The target is a DUF1971 domain-containing protein from Nisaea: MSTGTGARPALPPGAQHYSSSPRFTEVTVPAKLTGLHRTKPGVWGRLVVEEGALTFIEPGPAEYTDRLAAGEVEVIAPERPHRVAVDGPVVFLVEFYRE

The starting design is an 89-residue minibinder: ESAEEFFERLMEEALKEFEELIKDIEASGGSRTSEEYQKLFDEVTEEVISELERRGFSREEIKKLLKKFANAFGDKLLNIHFKDDEEDE

Folding the sequences together gives this model.
Amino acid sequence: MSTGTGARPALPPGAQHYSSSPRFTEVTVPAKLTGLHRTKPGVWGRLVVEEGALTFIEPGPAEYTDRLAAGEVEVIAPERPHRVAVDGPVVFLVEFYRE
Amino acid sequence: ESAEEFFERLMEEALKEFEELIKDIEASGGSRTSEEYQKLFDEVTEEVISELERRGFSREEIKKLLKKFANAFGDKLLNIHFKDDEEDE
Repeated sequence: MSTGTGARPALPPGAQHYSSSPRFTEVTVPAKLTGLHRTKPGVWGRLVVEEGALTFIEPGPAEYTDRLAAGEVEVIAPERPHRVAVDGPVVFLVEFYRE
Repeated sequence: ESAEEFFERLMEEALKEFEELIKDIEASGGSRTSEEYQKLFDEVTEEVISELERRGFSREEIKKLLKKFANAFGDKLLNIHFKDDEEDE
């Protein structure tokens, strides 16, 4: 379930997929992803959960959290600090887009 | 060769191959799929598990080494897409 405010970011109409990460699991998720990080300018992401669940987190004064289960997706806007919390079985990947 | 030497050699080889895949993405405008990265990742993890089990390492020890590989692999991935800044320290 998510908590948060109004509209979430959406991929711009001209954004094009240019790369994807490999699939990660609860054993293989890199510390970079569970720690706070952000994409380069102009780089959008789609966090895609294929199995299990994880929690997407954007820290801040109005912290946003979203629990994603299999088949669910979170869009990641450029340069926004975020991380994932992995506390159980999961298979996920990140798709990367540029305008 | 010790298990640590085996792991470091395998990790160095795998990360070099991953860097070649990164170059292909940059040269091709980003047409690579997760399957090529996944295949490399699977091959390394399978080789680590097989060799360390043969040497009698515990499941927990094997998991720690796999996480170390995943962290190194993730650093290479982040150089492409994620900002390299002080939040990593």

All structures and binding outcomes here are computational estimates, and none has been measured.

The binder's second helix sets S34, Q38 and F41 against target S20, P22, R23 and T28. Its third helix follows the target from V27 to K32, with binder K67 and N71 hydrogen bonding to the backbone there. As that helix ends and becomes a loop, binder residues 79 to 83 grip the target's H37 to K40 loop, and H81 and F82 both reach target F96.

Is the binder with D to G at position 75 and L to F at position 77 predicted to improve on the start? Yes, it is. Both sit in the third helix, where position 75 only grazes the target before and after. L77 touches target S21 and F24, while F77 covers S20 to P22. A flat ring plausibly suits this serine and proline surface, though neither mutation is tested alone. Both enter the running best.

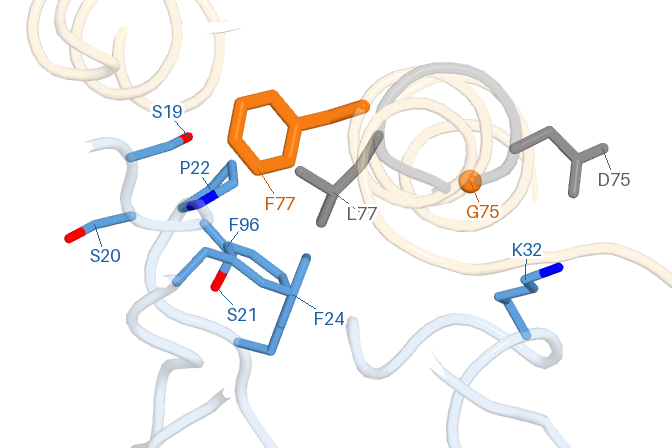
L to F at position 77 and D to G at position 75, old side chains gray and new orange, with target residues including S20, P22 and K32 in blue. Only one of the repeated predictions is pictured each time, with dashes for its possible hydrogen bonds; only those that persist from model to model count as bonds in the text.

After Q to M at position 38 and N to K at position 71, how well does this binder bind? Less well than the running best, by prediction. M38 still touches target P22 but cannot make glutamine's hydrogen bonds to S21 and R23. K71 lies along target T28 to P30 without asparagine's bond to the A31 backbone. The lost polar contacts are a likely cause, and the pair is dropped.

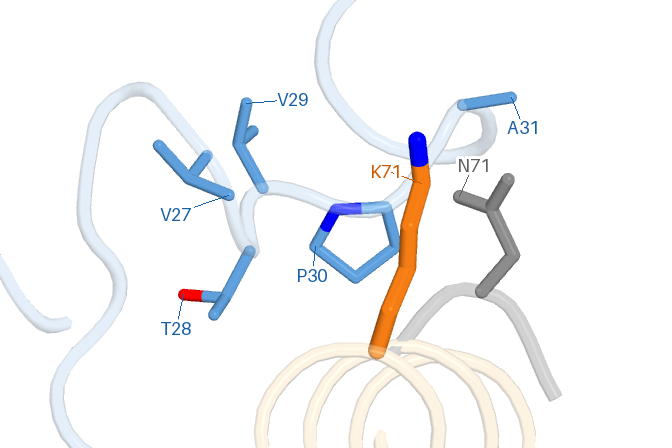
N to K at position 71, beside target V27 to A31.

With A to H at position 70 and H to N at position 81, is the binder stronger or weaker than the running best? It is predicted to be much weaker, with no reliable placement on the target. Histidine may crowd target T28 where alanine fits, and asparagine lacks the ring that rests on target Y18 and F96. Neither is kept.

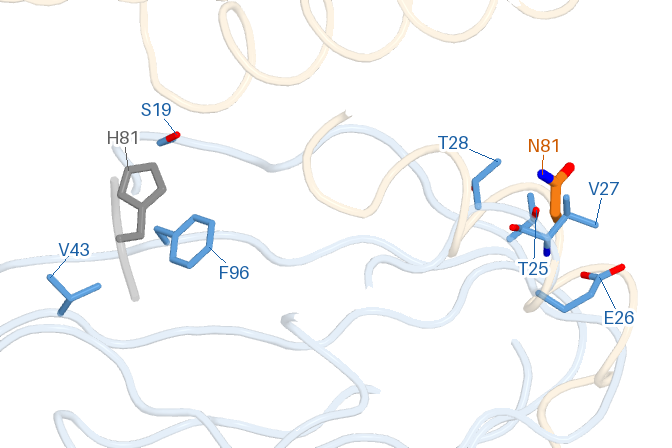
H to N at position 81, overlaid on the earlier pose, with target S19, V43 and F96.

Up, down or flat: binding after F to L at position 41 and L to N at position 78? Sharply down in the prediction, and the pose is uncertain. In the running best, which stands, F41 meets target P22 and F24, and L78 nestles among target F24, P30, K32 and L33. A smaller residue and a polar one probably cover this largely nonpolar patch poorly.

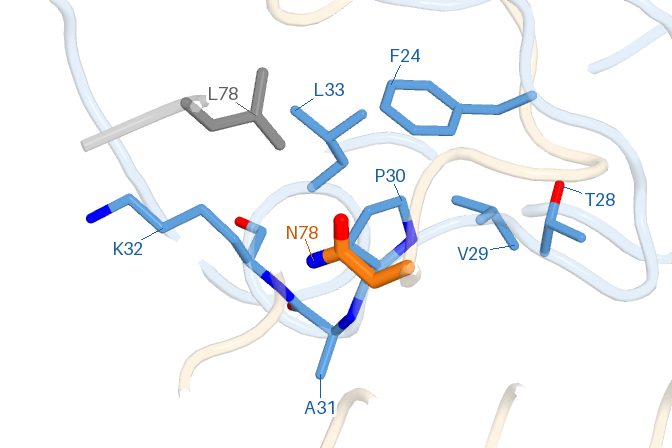
L to N at position 78, overlaid on the earlier pose near target F24, P30 and L33.

Imagine the running best with L to I at position 66, K to L at position 67 and H to A at position 81: how would its affinity compare? Predicted affinity is lower, so these are set aside. I66 loosens from target V27, and L67 cannot hydrogen bond to the target's V29 backbone. A81 keeps its contacts with target K40 and F96 but loses Y18 and S19. Any of these third-helix losses could contribute.

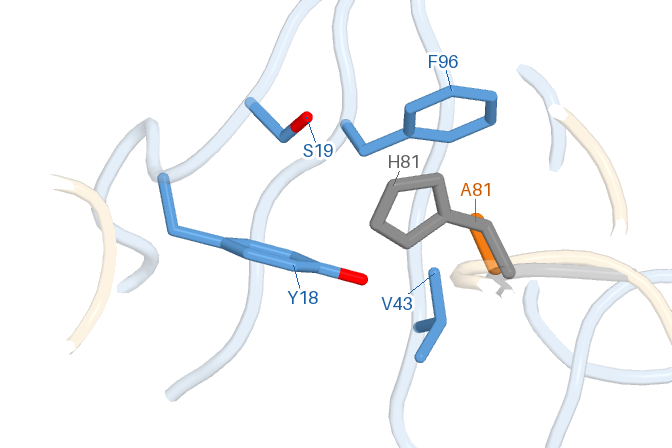
H to A at position 81, with target Y18, S19 and F96.

Is there any binding penalty from G to E at position 29 and F to L at position 82? None is predicted, and no bonus either, so the running best stays. Loop position 29 only brushes target R98 either way. L82 holds on to target K32, H37 and T39 while giving up L33, R38 and F96, a loss that apparently costs little here.

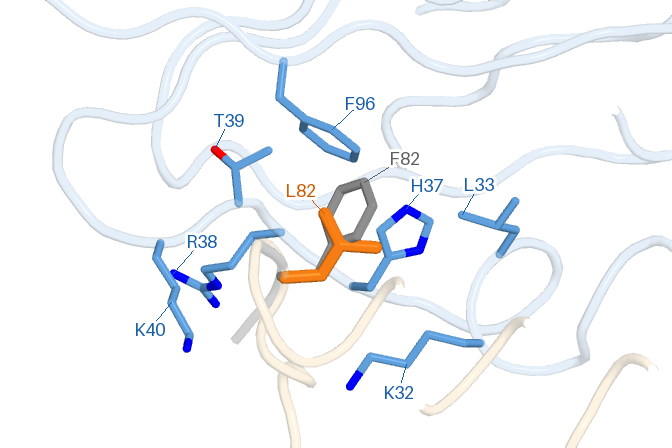
F to L at position 82, with target L33, H37, T39 and F96.

Would F to M at position 41, K to E at position 67 and H to L at position 81 improve on the running best? No, they are a large predicted step backward and are discarded. No dependable pose emerges, but the mutations remove rings facing target P22, F24, Y18 and F96. Glutamate also cannot donate lysine's hydrogen bond to target V29.

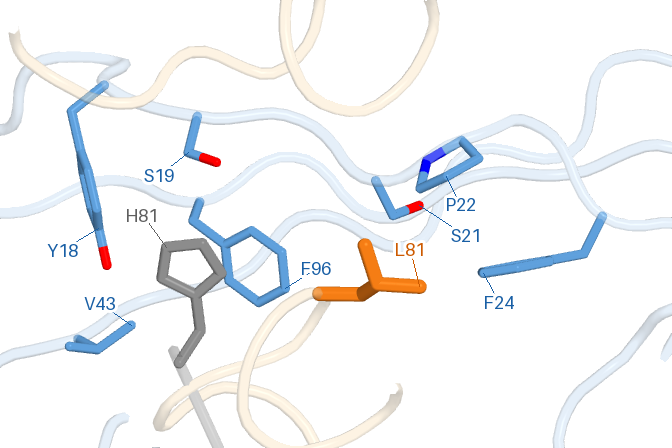
H to L at position 81, overlaid on the earlier pose near target Y18, S19 and F96.

How well does the binder bind after H to Y at position 81? Better than before, the prediction says, and Y81 joins the running best. Tyrosine keeps the packing against target Y18 and F96 and the hydrogen bonds to S19 and K40. It loses a hydrogen bond to target Y18 but adds packing against S19, while binder S31 now meets Y18. This mutation alone earns the gain, perhaps because its larger ring covers the target's strands more fully.

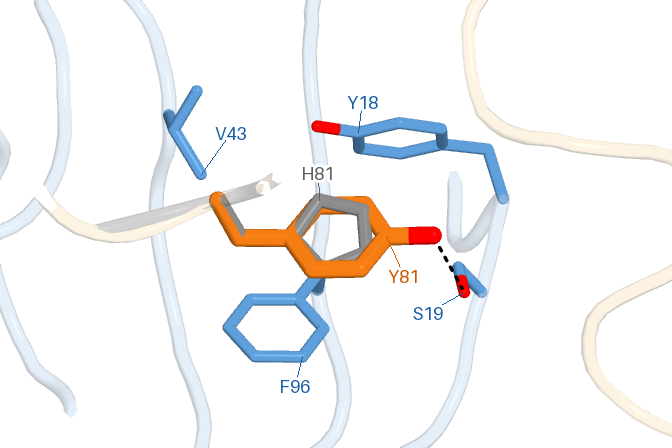
H to Y at position 81, with target Y18, S19, V43 and F96.

Do S to L at position 31, Q to E at position 38 and K to E at position 63 make a stronger binder or a weaker one? A stronger one, as modelled, and all three carry forward. At the start of the second helix, L31 extends serine's contact with target Y18 to H17 and S19, and binder G30 and L31 form backbone hydrogen bonds with Y18. E38 trades contacts with target S20 and S21 for a salt bridge to R23. E63 rests on target V27 as lysine does. Strand contact and charge pairing are both plausible causes, but neither is isolated.

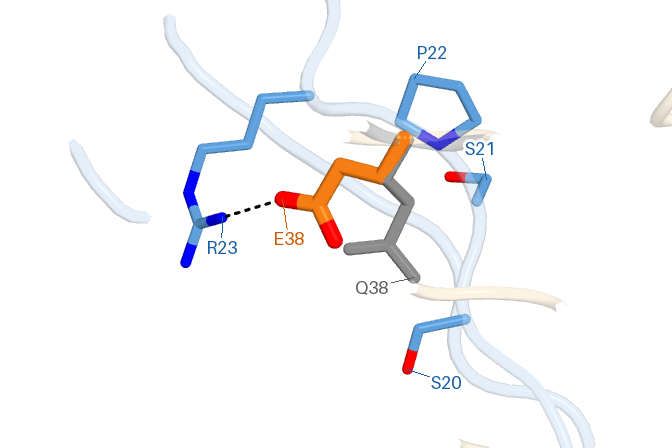
Q to E at position 38, beside target S20 to R23.

Does binding go up, go down or stay flat after G to S at position 30 and F to W at position 41? It is predicted to stay flat, leaving the running best unchanged. W41 covers target P22 and F24 just as phenylalanine does, suggesting room for a larger ring. S30 loses glycine's backbone bond to target Y18 without an evident net cost.

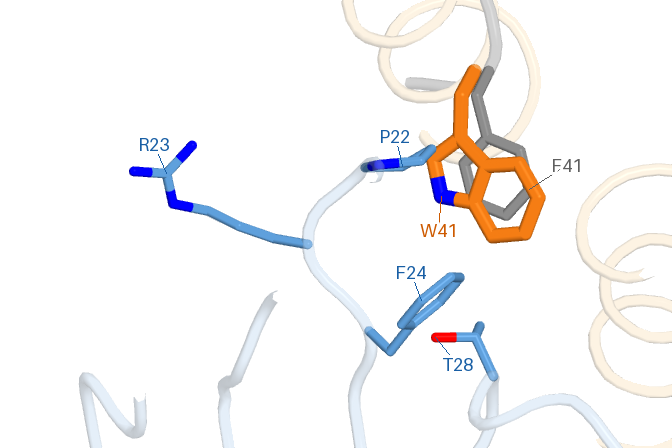
F to W at position 41, with target P22, F24 and T28.

Suppose the running best takes F to P at position 77 and L to I at position 78: how would its affinity compare? Computed affinity is far lower, with no trustworthy pose, and the pair is rejected. Proline removes the aromatic ring from target S20 to P22 and may distort the third helix. Isoleucine branches nearer the backbone and may fit less well between target F24 and L33.

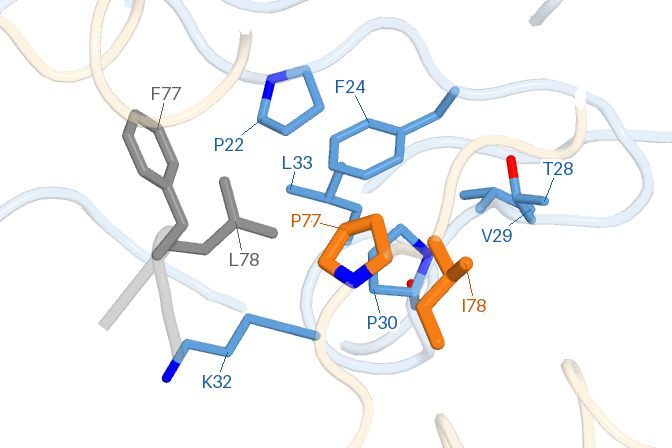
L to I at position 78 and F to P at position 77, overlaid on the earlier pose near target P22, F24 and L33.

Is any penalty expected from F to W at position 41, E to D at position 63 and F to I at position 82? Yes, a large one, so none is kept. W41 and D63 retain their predecessors' partners. I82 gains target K32 but loses L33 and F96, and binder G30 and L31 lose their backbone bonds to target Y18. Since L82 also loses L33 and F96 without a net penalty, the local contacts do not fully explain the drop.

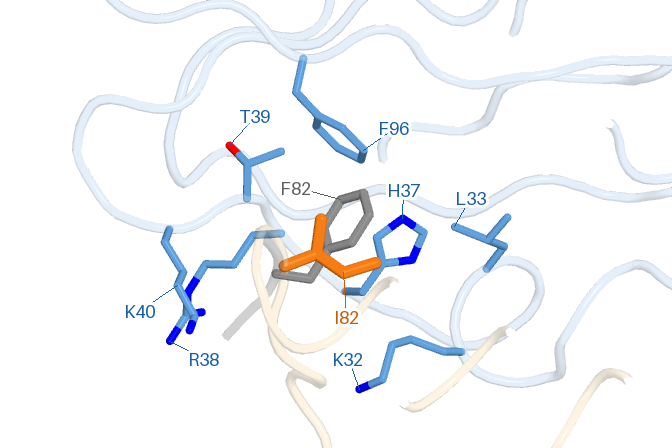
F to I at position 82, with target K32, L33, H37 and F96.

Is K to R at position 67 predicted to be an improvement? No, it is roughly equal, and lysine stays. Arginine only skims target V27 and forgoes the hydrogen bond to the V29 backbone, which suggests that bond is dispensable, at least with another long, positive side chain.

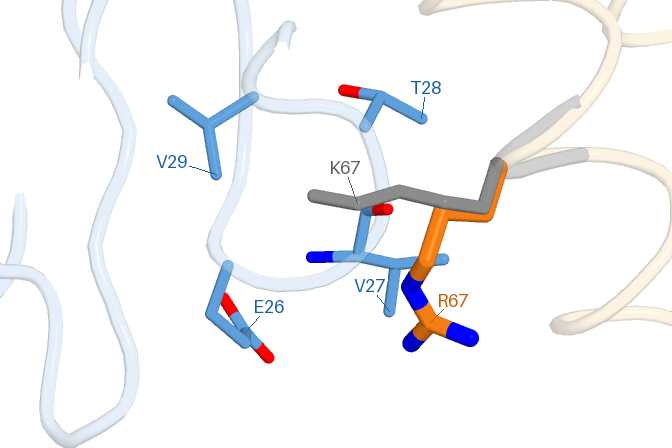
K to R at position 67, beside target E26 to V29.

After N to L at position 71, Y to K at position 81 and D to W at position 85, how well does the binder bind? Far less well, by prediction, and the running best stands. The variant cannot be placed with confidence. It gives up the amide that bonds to target A31, the ring against target Y18 and F96, and the charge paired with target K32, any of which may matter.

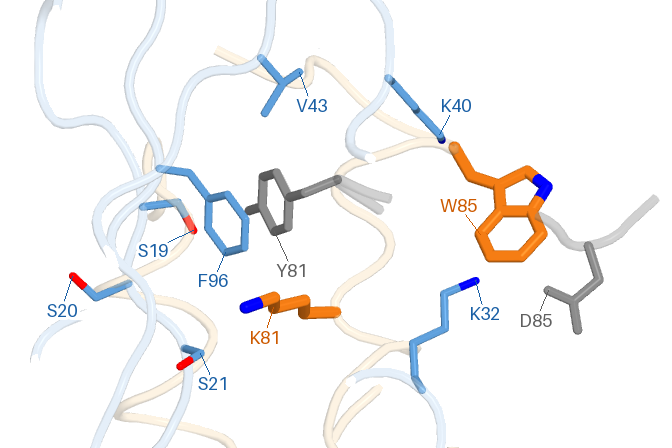
D to W at position 85 and Y to K at position 81, overlaid on the earlier pose near target S19, K32 and F96.

Which describes the binder with L to K at position 78 and K to R at position 83, stronger or weaker? Much weaker in the prediction, with its pose unresolved, so neither is adopted. K83 hydrogen bonds to target K32 and R38 through its backbone, which arginine could also do. A charge in leucine's place beside target F24 and L33 seems the likelier cause, echoing the trial with N78.

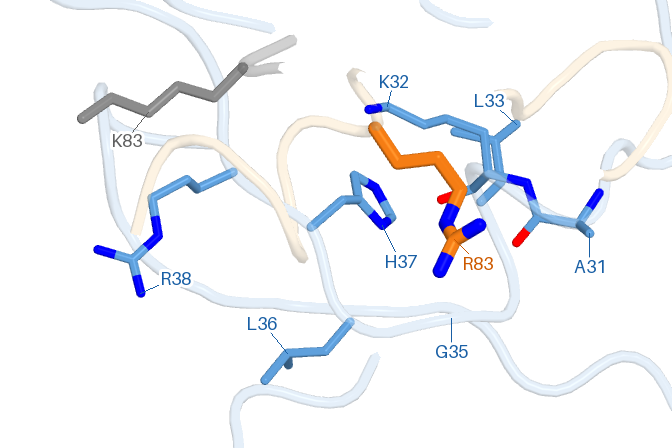
K to R at position 83, overlaid on the earlier pose near target K32, H37 and R38.

Is binding up, down or flat after G to L at position 30, F to I at position 41 and F to L at position 77? It is predicted to be far down, and the mutations are dropped. I41 and L77 both still touch target P22, but the first loses F24 and the second S20 and S21. Binder positions 30 and 31 also lose their backbone bonds to target Y18. A new salt bridge from binder E35 to target R23 apparently cannot compensate.

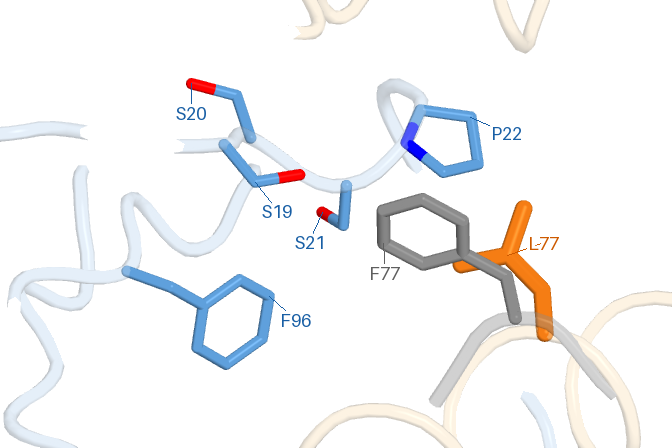
F to L at position 77, with target S20, S21 and P22.

The best design overall, predicted to bind far better than the start, carries L31, E38, E63, G75, F77 and Y81: ESAEEFFERLMEEALKEFEELIKDIEASGGLRTSEEYEKLFDEVTEEVISELERRGFSREEIEKLLKKFANAFGGKFLNIYFKDDEEDE

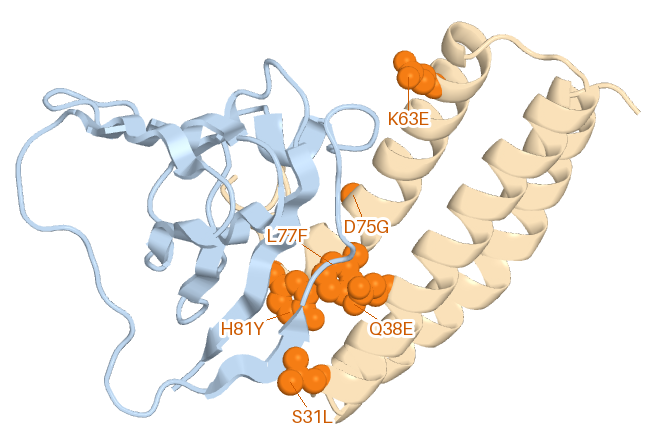
The whole final complex, target pale blue and binder pale orange, with side chains that differ from the start as orange spheres.

Against this target, the predictions favor a nonpolar core: aromatic rings at binder positions 41 and 77 around target P22, leucine at 78 against target F24 and L33, and tyrosine at 81 on target Y18, S19 and F96. Only the tyrosine's benefit is shown in isolation. Binder F82 meets the target's H37 to T39 stretch, where leucine also appears tolerated.

Around that core, the favored design has leucine at 31 with a backbone bond to target Y18, glutamate at 38 facing target R23, a small residue at 70, and asparagine at 71 bonding to target A31. Backbone hydrogen bonds from binder 79 to 83 hold target R38 and K40.

On the evidence of combined mutations, the predictions argue against polar or charged residues at 78, proline at 77, bulk at 70, isoleucine at 78 or 82, and removing the aromatic rings at 41, 77 or 81.